# A nanobody against a DNA-binding phage protein

The target, a DNA-binding phage protein: MTLPDNYRRVLELIPTGSERPITNREIQRITGLSERAIREIVQRLTVSYKIPIGNVRGHNPGYYFPTNDAERFQGMIELDKQVTEEQKRLEVIKYGNLNEQDKYLKGGLV

The starting nanobody, numbered sequentially along its chain: EVQLVESGGGVVQPGGSLRLSCVASRITVSDVYMAWYRQTPGNQRDWLATIGTRGNLFYADSVKGRFTVSRDNAKNTVYLQMNSLRPEDTALYYCRDFDNNYWGQGTLVTVSS

Co-folded model of the target and the binder:
């Protein structure tokens, strides 16, 4: 199975372990790829090529290859929270009151 | 102000079972990611399992299939069911509010014949 050239370029930059993750911005500087292109490549490497790539935010942010279960968990927290928020949005679309906006557009005169 | 109080530790023979409890105060266990860790002397705390706000479960490979996390929202309590216990499971067990970084004081589990 052959990777596209840009996928390989990004994959080669991702460090092993969570000690020094590589940021999207640093990958941009090295590859010349856009922020969005890098996110799409990482998503494809994960989903299509089944490569676990952790992503952390906060003090020491960036991408890395997890080496143990704690690093797997650490690297998926932000994605898991995004899934939770999307599920909340979906529940409102599925089951929400179809006229709820009227509280704000019509009855919100006060 | 947040308190996490673990209980249920004790001495058990290899192959036995224990259920640990973590009772929380000043937080709601269903609003945060709650996790279990364990620690042996001279070592860092090892992550074991987490229950997310959706009730989604995550386990370390070392305990997968033997340990189960659950939550009782009415009692504001998280549980760790430990089955098929081994001597290497001997440790001080902690619960953690992962989101706010609060820890309990721990409960000791000893697995020995």
């Amino acid at each position: 199975m052959t990777l596209p050239d840009n996928y390989r370029r990004v994959l080669e930059l991702i460090p092993t372990g969570s000690e020094r993750p590589i940021t999207n911005r640093e990958i941009q500087r090295i590859t010349g790829l856009s922020e969005r292109a890098i996110r799409e490549i990482v998503q494809r490497l994960t989903v299509s090529y089944k490569i676990p790539i952790g992503n952390v935010r906060g003090h020491n942010p960036g991408y890395y290859f997890p080496t143990n279960d704690a690093e797997r968990f650490q690297g998926m927290i932000e994605l898991d929270k995004q899934v939770t928020e999307e599920q909340k949005r979906l529940e409102v679309i599925k089951y929400g009151n179809l006229n709820e906006q009227d509280k704000y557009l019509k009855g919100g005169l006060v | 102000e947040v308190q996490l109080v673990e209980s249920g530790g004790g001495v058990v023979q290899p192959g036995g079972s224990l259920r640990l409890s973590c009772v929380a105060s000043r937080i709601t266990v269903s609003d945060v990611y709650m996790a279990w860790y364990r620690q042996t002397p001279g070592n860092q705390r090892d992550w074991l399992a987490t229950i997310g706000t959706r009730g989604n479960l995550f386990y370390a490979d070392s305990v997968k299939g033997r340990f189960t996390v659950s939550r009782d929202n009415a009692k504001n309590t998280v549980y760790l069911q430990m089955n098929s216990l081994r001597p290497e499971d001997t440790a001080l067990y902690y619960c953690r509010d992962f989101d706010n970084n609060y820890w309990g004081q721990g409960t000791l589990v000893t697995v020995s014949s």

All the structures and binding effects here were predicted by computer, and none was measured in a laboratory.

## Around the target's Phe73 and Asp80

The first step changed the binder's threonine 50 to valine and aspartate 99 to glutamine. Thr50, in CDR2, had rested against the target's Phe73, and Asp99, in CDR3, had formed a salt bridge with the target's Lys81. With both mutations in place, the binder was predicted to bind worse. No reliable complex emerged, and either mutation could have been responsible.

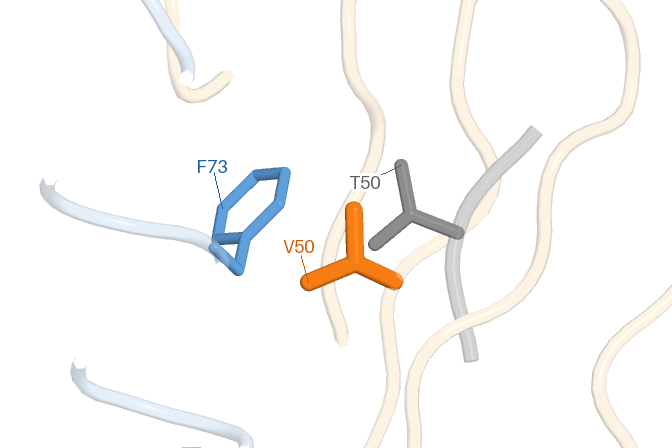
Threonine 50 to valine beside Phe73, with the old side chain in gray, the new one in orange and the target's residues in blue. Dashes in these pictures mark polar contacts in a single prediction; the discussion ignores those that don't recur across predictions.

Next came asparagine 56 to arginine, at a CDR2 position that had hydrogen-bonded to the target's Asp80. Predicted affinity was about unchanged, so the starting design stayed. Arg56 formed a salt bridge with Asp80, but the binder's Arg54 lost its bonds to the target's Asp80 and Thr84 and paired with Glu91 instead. One arginine seemed merely to have displaced the other.

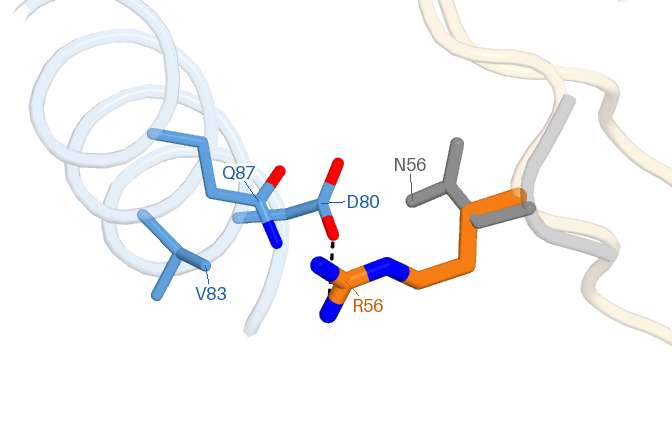
Asparagine 56 to arginine, with the target's Asp80, Val83 and Gln87.

Then we had phenylalanine 58 to asparagine, also in CDR2, where the ring had lain against the target's Phe73 and Met76. The modelled interface was less stable, with no dependable pose. A small polar amide was probably a poor cover for those hydrophobic side chains.

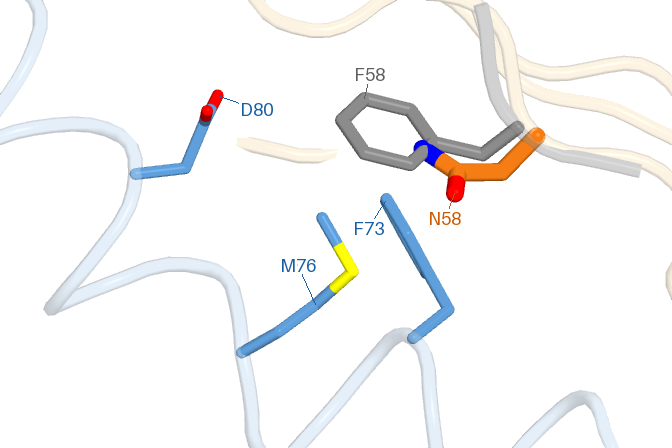
Phenylalanine 58 to asparagine, with the target's Phe73, Met76 and Asp80.

Back at the hydrogen bond to the target's Asp80, the following step changed asparagine 56 to lysine. The binder was expected to bind worse, and it could not be placed with confidence. Positive charge alone was evidently insufficient, perhaps because lysine lacks arginine's flat, multiply hydrogen-bonding tip.

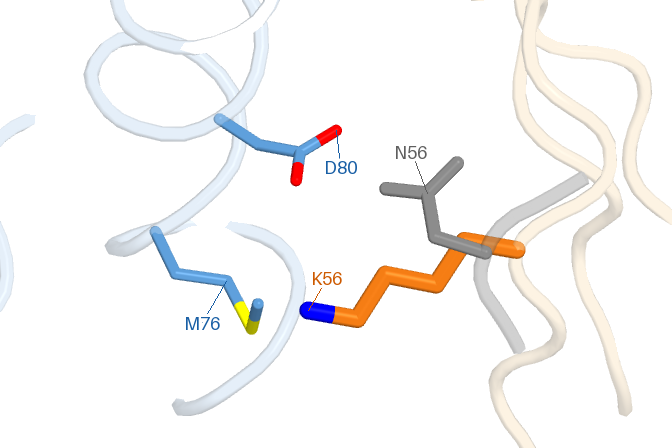
Asparagine 56 to lysine, with the target's Met76 and Asp80.

Tyrosine 33 to phenylalanine came together with threonine 53 to proline. Tyr33, in CDR1, had hydrogen-bonded to the target's Asp80 and leaned on Asp80 and Lys81, while Thr53, in CDR2, had only grazed Thr84. Computed affinity fell, and no convincing complex formed. The lost hydroxyl or a proline-constrained loop could each explain that.

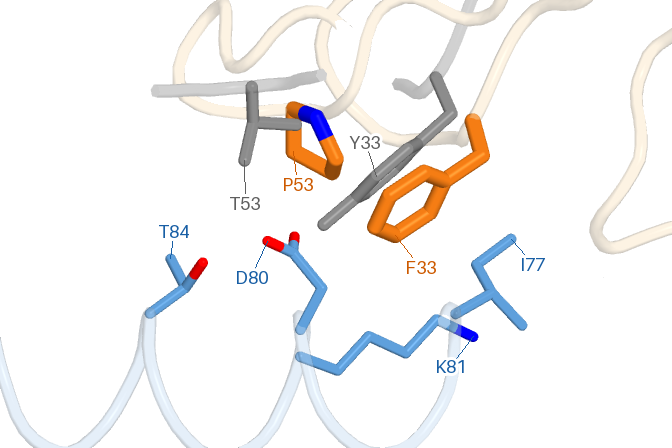
Tyrosine 33 to phenylalanine and threonine 53 to proline, with the target's Ile77, Asp80, Lys81 and Thr84.

## The flanks of CDR1 and CDR2

The next step changed aspartate 31 to glutamate in CDR1 and tyrosine 59 to tryptophan in CDR2. Neither residue had kept steady contact with the target. The predicted interface was more stable, and this became the best design so far. The new side chains made no steady contact either, so the contacts left the gain unexplained.

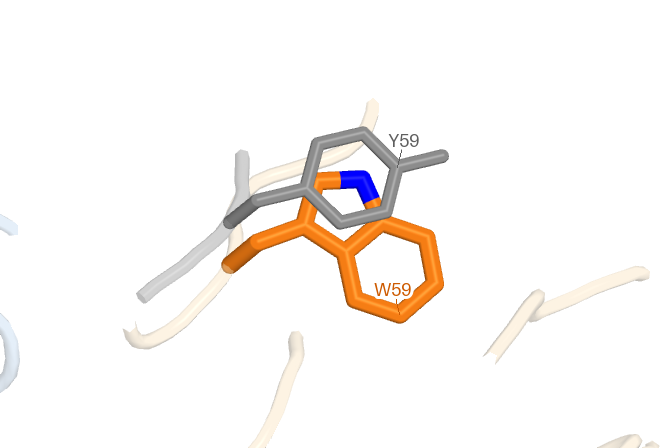
Tyrosine 59 to tryptophan, with no target residue near enough to be drawn.

## Along the target's helix, from Phe73 to Gln87

On that background came arginine 54 to glycine and phenylalanine 98 to tyrosine. Arg54 had held the target's Asp80 by a salt bridge and a backbone hydrogen bond, lain against Thr84, and hydrogen-bonded to Thr84 and Gln87. Phe98, in CDR3, had covered the target's Phe73 and Ile77. The binder was predicted to bind better, and both mutations were carried forward. Gly54 only brushed Thr84, while Tyr98 kept the same partners. Arginine's bonds were apparently dispensable, though we could not credit either mutation alone.

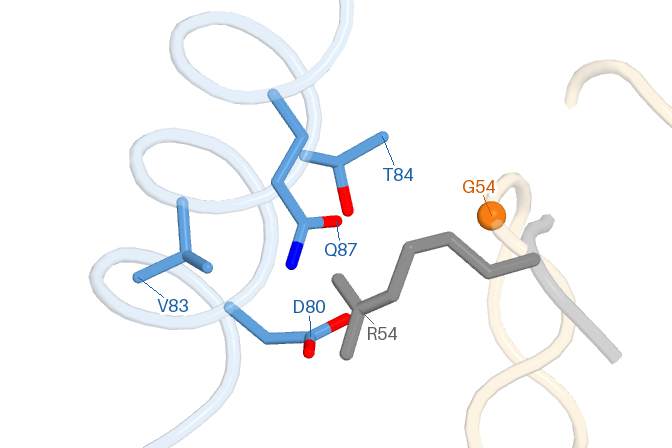
Arginine 54 to glycine, with the target's Asp80, Val83, Thr84 and Gln87.

Tyrosine 98 to threonine then replaced that ring over the target's Phe73 and Ile77. Predicted affinity dropped sharply, and no trustworthy pose remained. Threonine was probably too short to cover the patch.

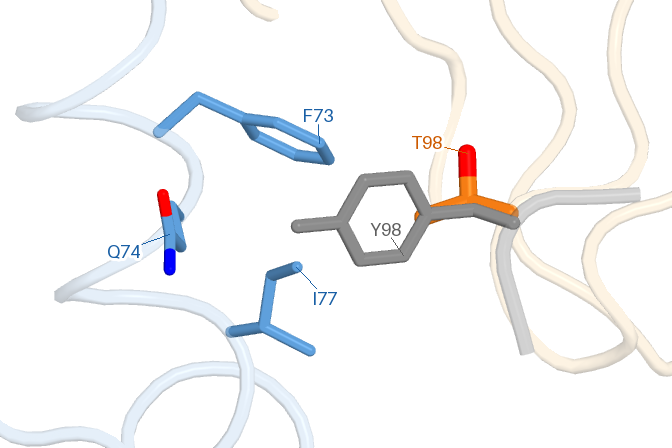
Tyrosine 98 to threonine, with the target's Phe73, Gln74 and Ile77.

Asparagine 56 to tyrosine returned us to the hydrogen bond with the target's Asp80. The modelled interface was far less stable, with no settled arrangement. A rigid, bulky ring may have been unable to aim its hydroxyl at the carboxylate.

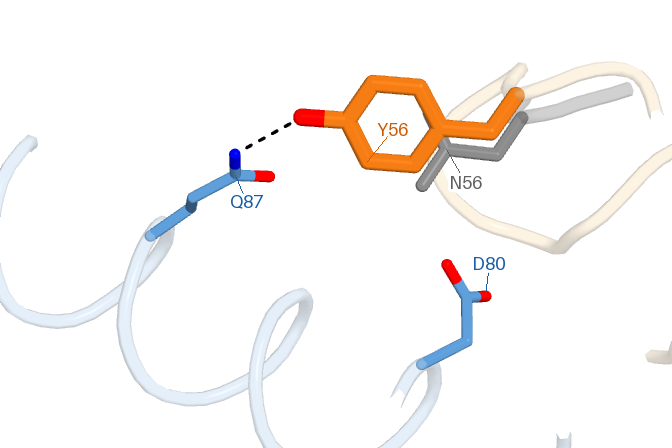
Asparagine 56 to tyrosine, with the target's Asp80 and Gln87.

Asparagine 56 to arginine was then tried again at that same Asp80 contact, now with glycine at binder position 54. The binder was expected to bind better, and this became the best design so far. Arg56 formed a salt bridge with the target's Asp80, lay along Asp80 and Val83, and hydrogen-bonded to Thr84. Notice how the background mattered: the mutation had been neutral before, plausibly because Arg54 had competed for the same acid.

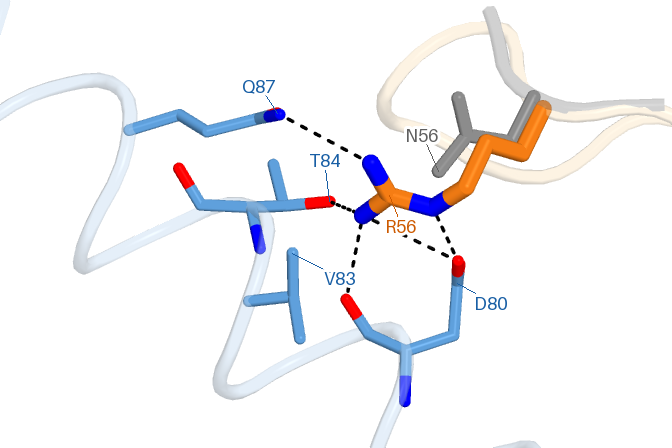
Asparagine 56 to arginine, with the target's Asp80, Val83, Thr84 and Gln87.

The following step changed aspartate 99 to leucine. By then, Asp99 was only skimming the target's Lys81. Computed affinity improved, and the leucine was kept. It settled against the target's Ile77, probably exchanging a marginal charged contact for useful hydrophobic packing.

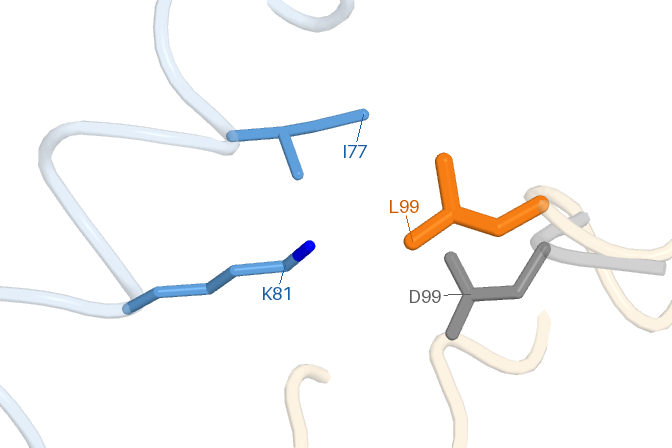
Aspartate 99 to leucine, with the target's Ile77 and Lys81.

Next was tyrosine 33 to aspartate. The tyrosine now touched the target's Phe73, Ile77, Asp80 and Lys81, and still hydrogen-bonded to Asp80. The predicted interface was much less stable. Asp33 retained only the packing with Ile77 and put negative charge near Asp80, so lost surface and repulsion probably both contributed.

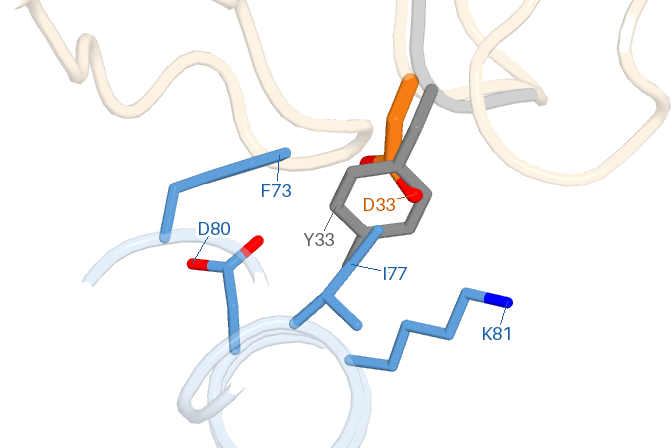
Tyrosine 33 to aspartate, with the target's Phe73, Ile77, Asp80 and Lys81.

Glycine 54 to lysine was paired with tyrosine 98 to phenylalanine. The glycine had scarcely reached the target's Thr84, and the tyrosine had covered Phe73 and Ile77. The binder was predicted to bind far worse. Phe98 kept those partners and added the target's Gln74, and the binder's Ala60 met the target's Asp69. Lys54 rested on Thr84 but approached the target's Lys88. That repulsion was a plausible cause, although the missing hydroxyl at position 98 could also have mattered.

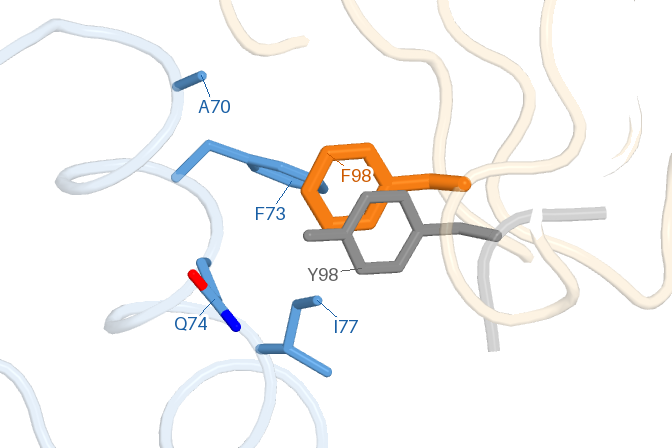
Tyrosine 98 to phenylalanine, with the target's Ala70, Phe73, Gln74 and Ile77.

Glycine 54 to asparagine then altered that glancing contact with the target's Thr84 on its own. Predicted affinity was reduced, even though Asn54 lay against Thr84 and hydrogen-bonded to the target's Gln87. The added contacts did not explain the loss; perhaps the loop benefited from glycine's backbone freedom or small size.

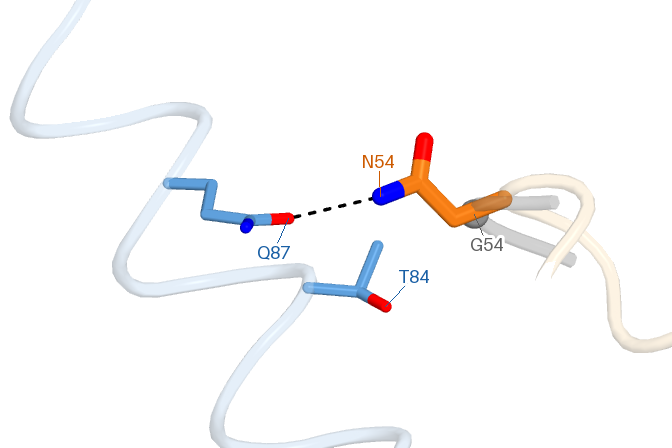
Glycine 54 to asparagine, with the target's Thr84 and Gln87.

Then came tyrosine 33 to lysine with threonine 53 to serine. Tyr33 had spanned the target's Phe73, Ile77, Asp80 and Lys81, while Thr53 had lightly touched Thr84. The computed interface was far less stable, with no credible pose. Losing the ring seemed the likelier cause, but the two mutations were not separated.

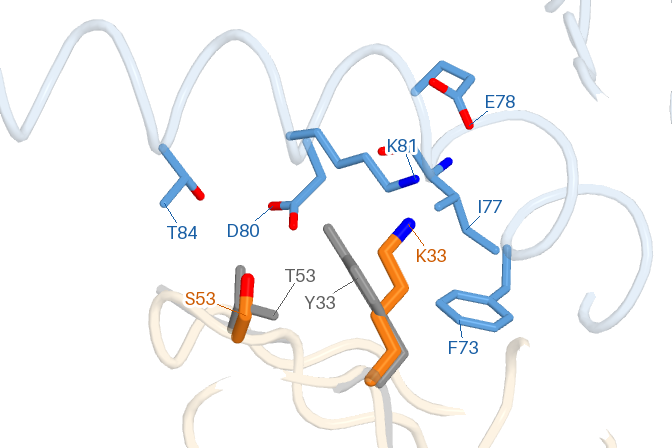
Tyrosine 33 to lysine and threonine 53 to serine, laid onto the earlier design's pose, with the target's Phe73, Ile77, Asp80, Lys81 and Thr84.

Phenylalanine 58 to threonine replaced a ring that had been touching the target's Phe73, Met76 and Asp80. The binder was expected to bind worse. Thr58 reached only Met76, which suggested, as asparagine had, that this position needed a broad hydrophobic side chain.

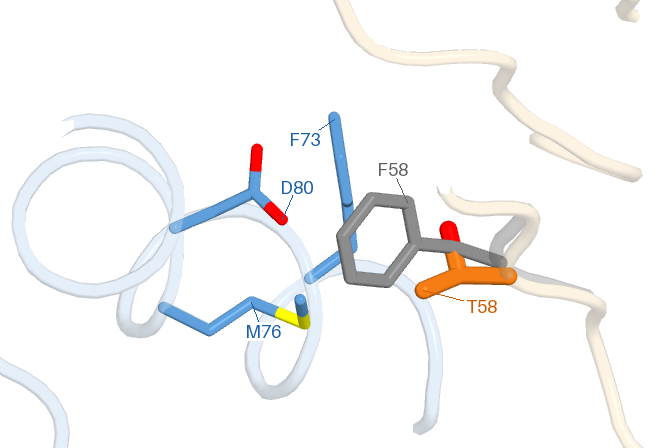
Phenylalanine 58 to threonine, with the target's Phe73, Met76 and Asp80.

Another step combined arginine 56 to glutamate with leucine 99 to isoleucine. Arg56 had been paired with the target's Asp80, and Leu99 had sat against Ile77. Modelled affinity fell steeply, and no reliable complex was found. Facing Asp80 with another acid was the obvious suspect, though isoleucine's different branching may have contributed.

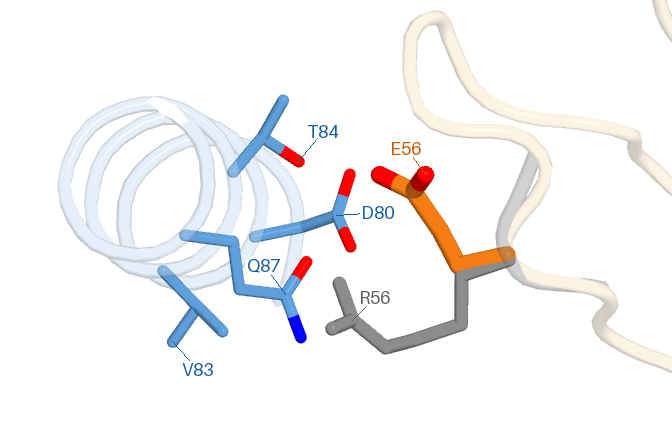
Arginine 56 to glutamate, laid onto the earlier design's pose, with the target's Asp80, Val83, Thr84 and Gln87.

Glycine 52 to leucine changed a CDR2 residue that had just grazed the target's Asp80. The predicted interface was much less stable, and the binder found no convincing placement. There was probably little room for a side chain so close to the helix.

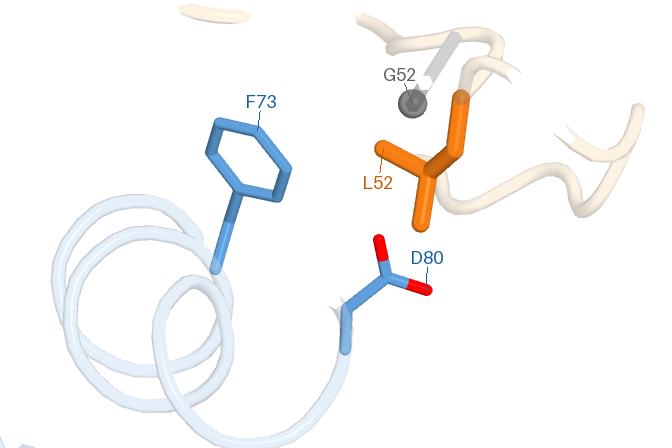
Glycine 52 to leucine, with the target's Phe73 and Asp80.

Leucine 99 to tyrosine changed the side chain resting on the target's Ile77. The binder was predicted to bind worse. Tyr99 touched the target's Ile77 and Lys81 and hydrogen-bonded to Glu78 and Lys81, so the contacts alone did not explain the result. Such polar bonds may have gained little over bonds to water.

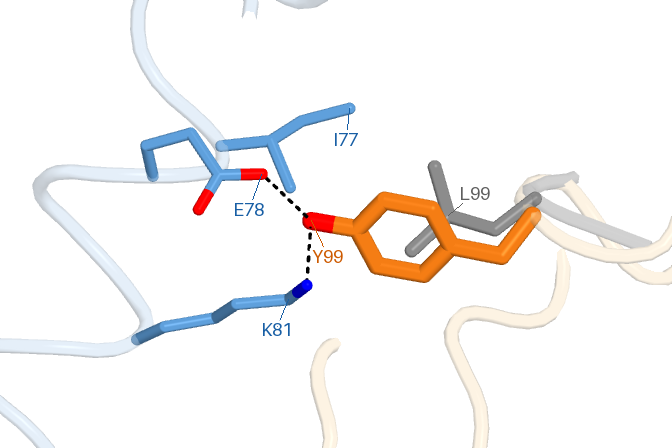
Leucine 99 to tyrosine, with the target's Ile77, Glu78 and Lys81.

## The whole interface

The best design overall was the one completed by aspartate 99 to leucine. It carried Glu31, Gly54, Arg56, Trp59, Tyr98 and Leu99, had a confidently modelled interface, and was predicted to bind far better than the start.

Its sequence: EVQLVESGGGVVQPGGSLRLSCVASRITVSEVYMAWYRQTPGNQRDWLATIGTGGRLFWADSVKGRFTVSRDNAKNTVYLQMNSLRPEDTALYYCRDYLNNYWGQGTLVTVSS

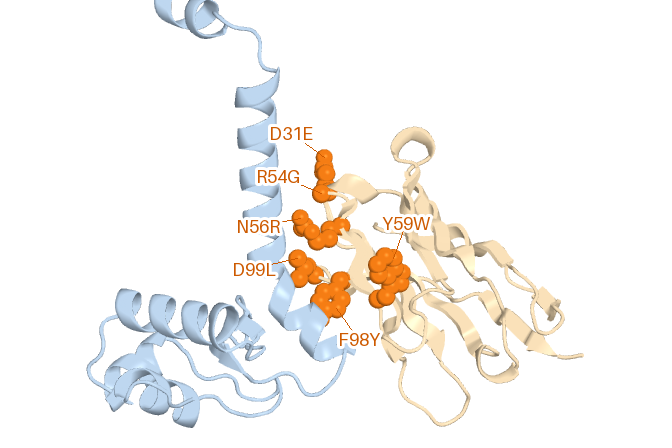
The final complex, with the target in pale blue, the binder in pale orange and the side chains that differ from the start as orange spheres.

So what did this target want? The predictions favored broad hydrophobic cover for its Phe73, Met76 and Ile77, supplied by the binder's aromatic Tyr33, Phe58 and Tyr98, with Leu99 alongside. They favored meeting the target's Asp80 with the hydroxyl of Tyr33 and an arginine at 56, while binder positions 52 and 54 remained glycine. The binder's Thr50 also touched Phe73, and its framework Trp47 and Asp61 met the target near Asp69, but these framework residues were never varied and Thr50 never alone.

The predictions disfavored small or polar replacements for the aromatic rings, acids facing the target's Asp80, bulk at binder position 52 and, less certainly, positive charge near the target's Lys88. Nor did they reward extra hydrogen bonds at binder positions 54 and 99, where glycine and leucine fared best.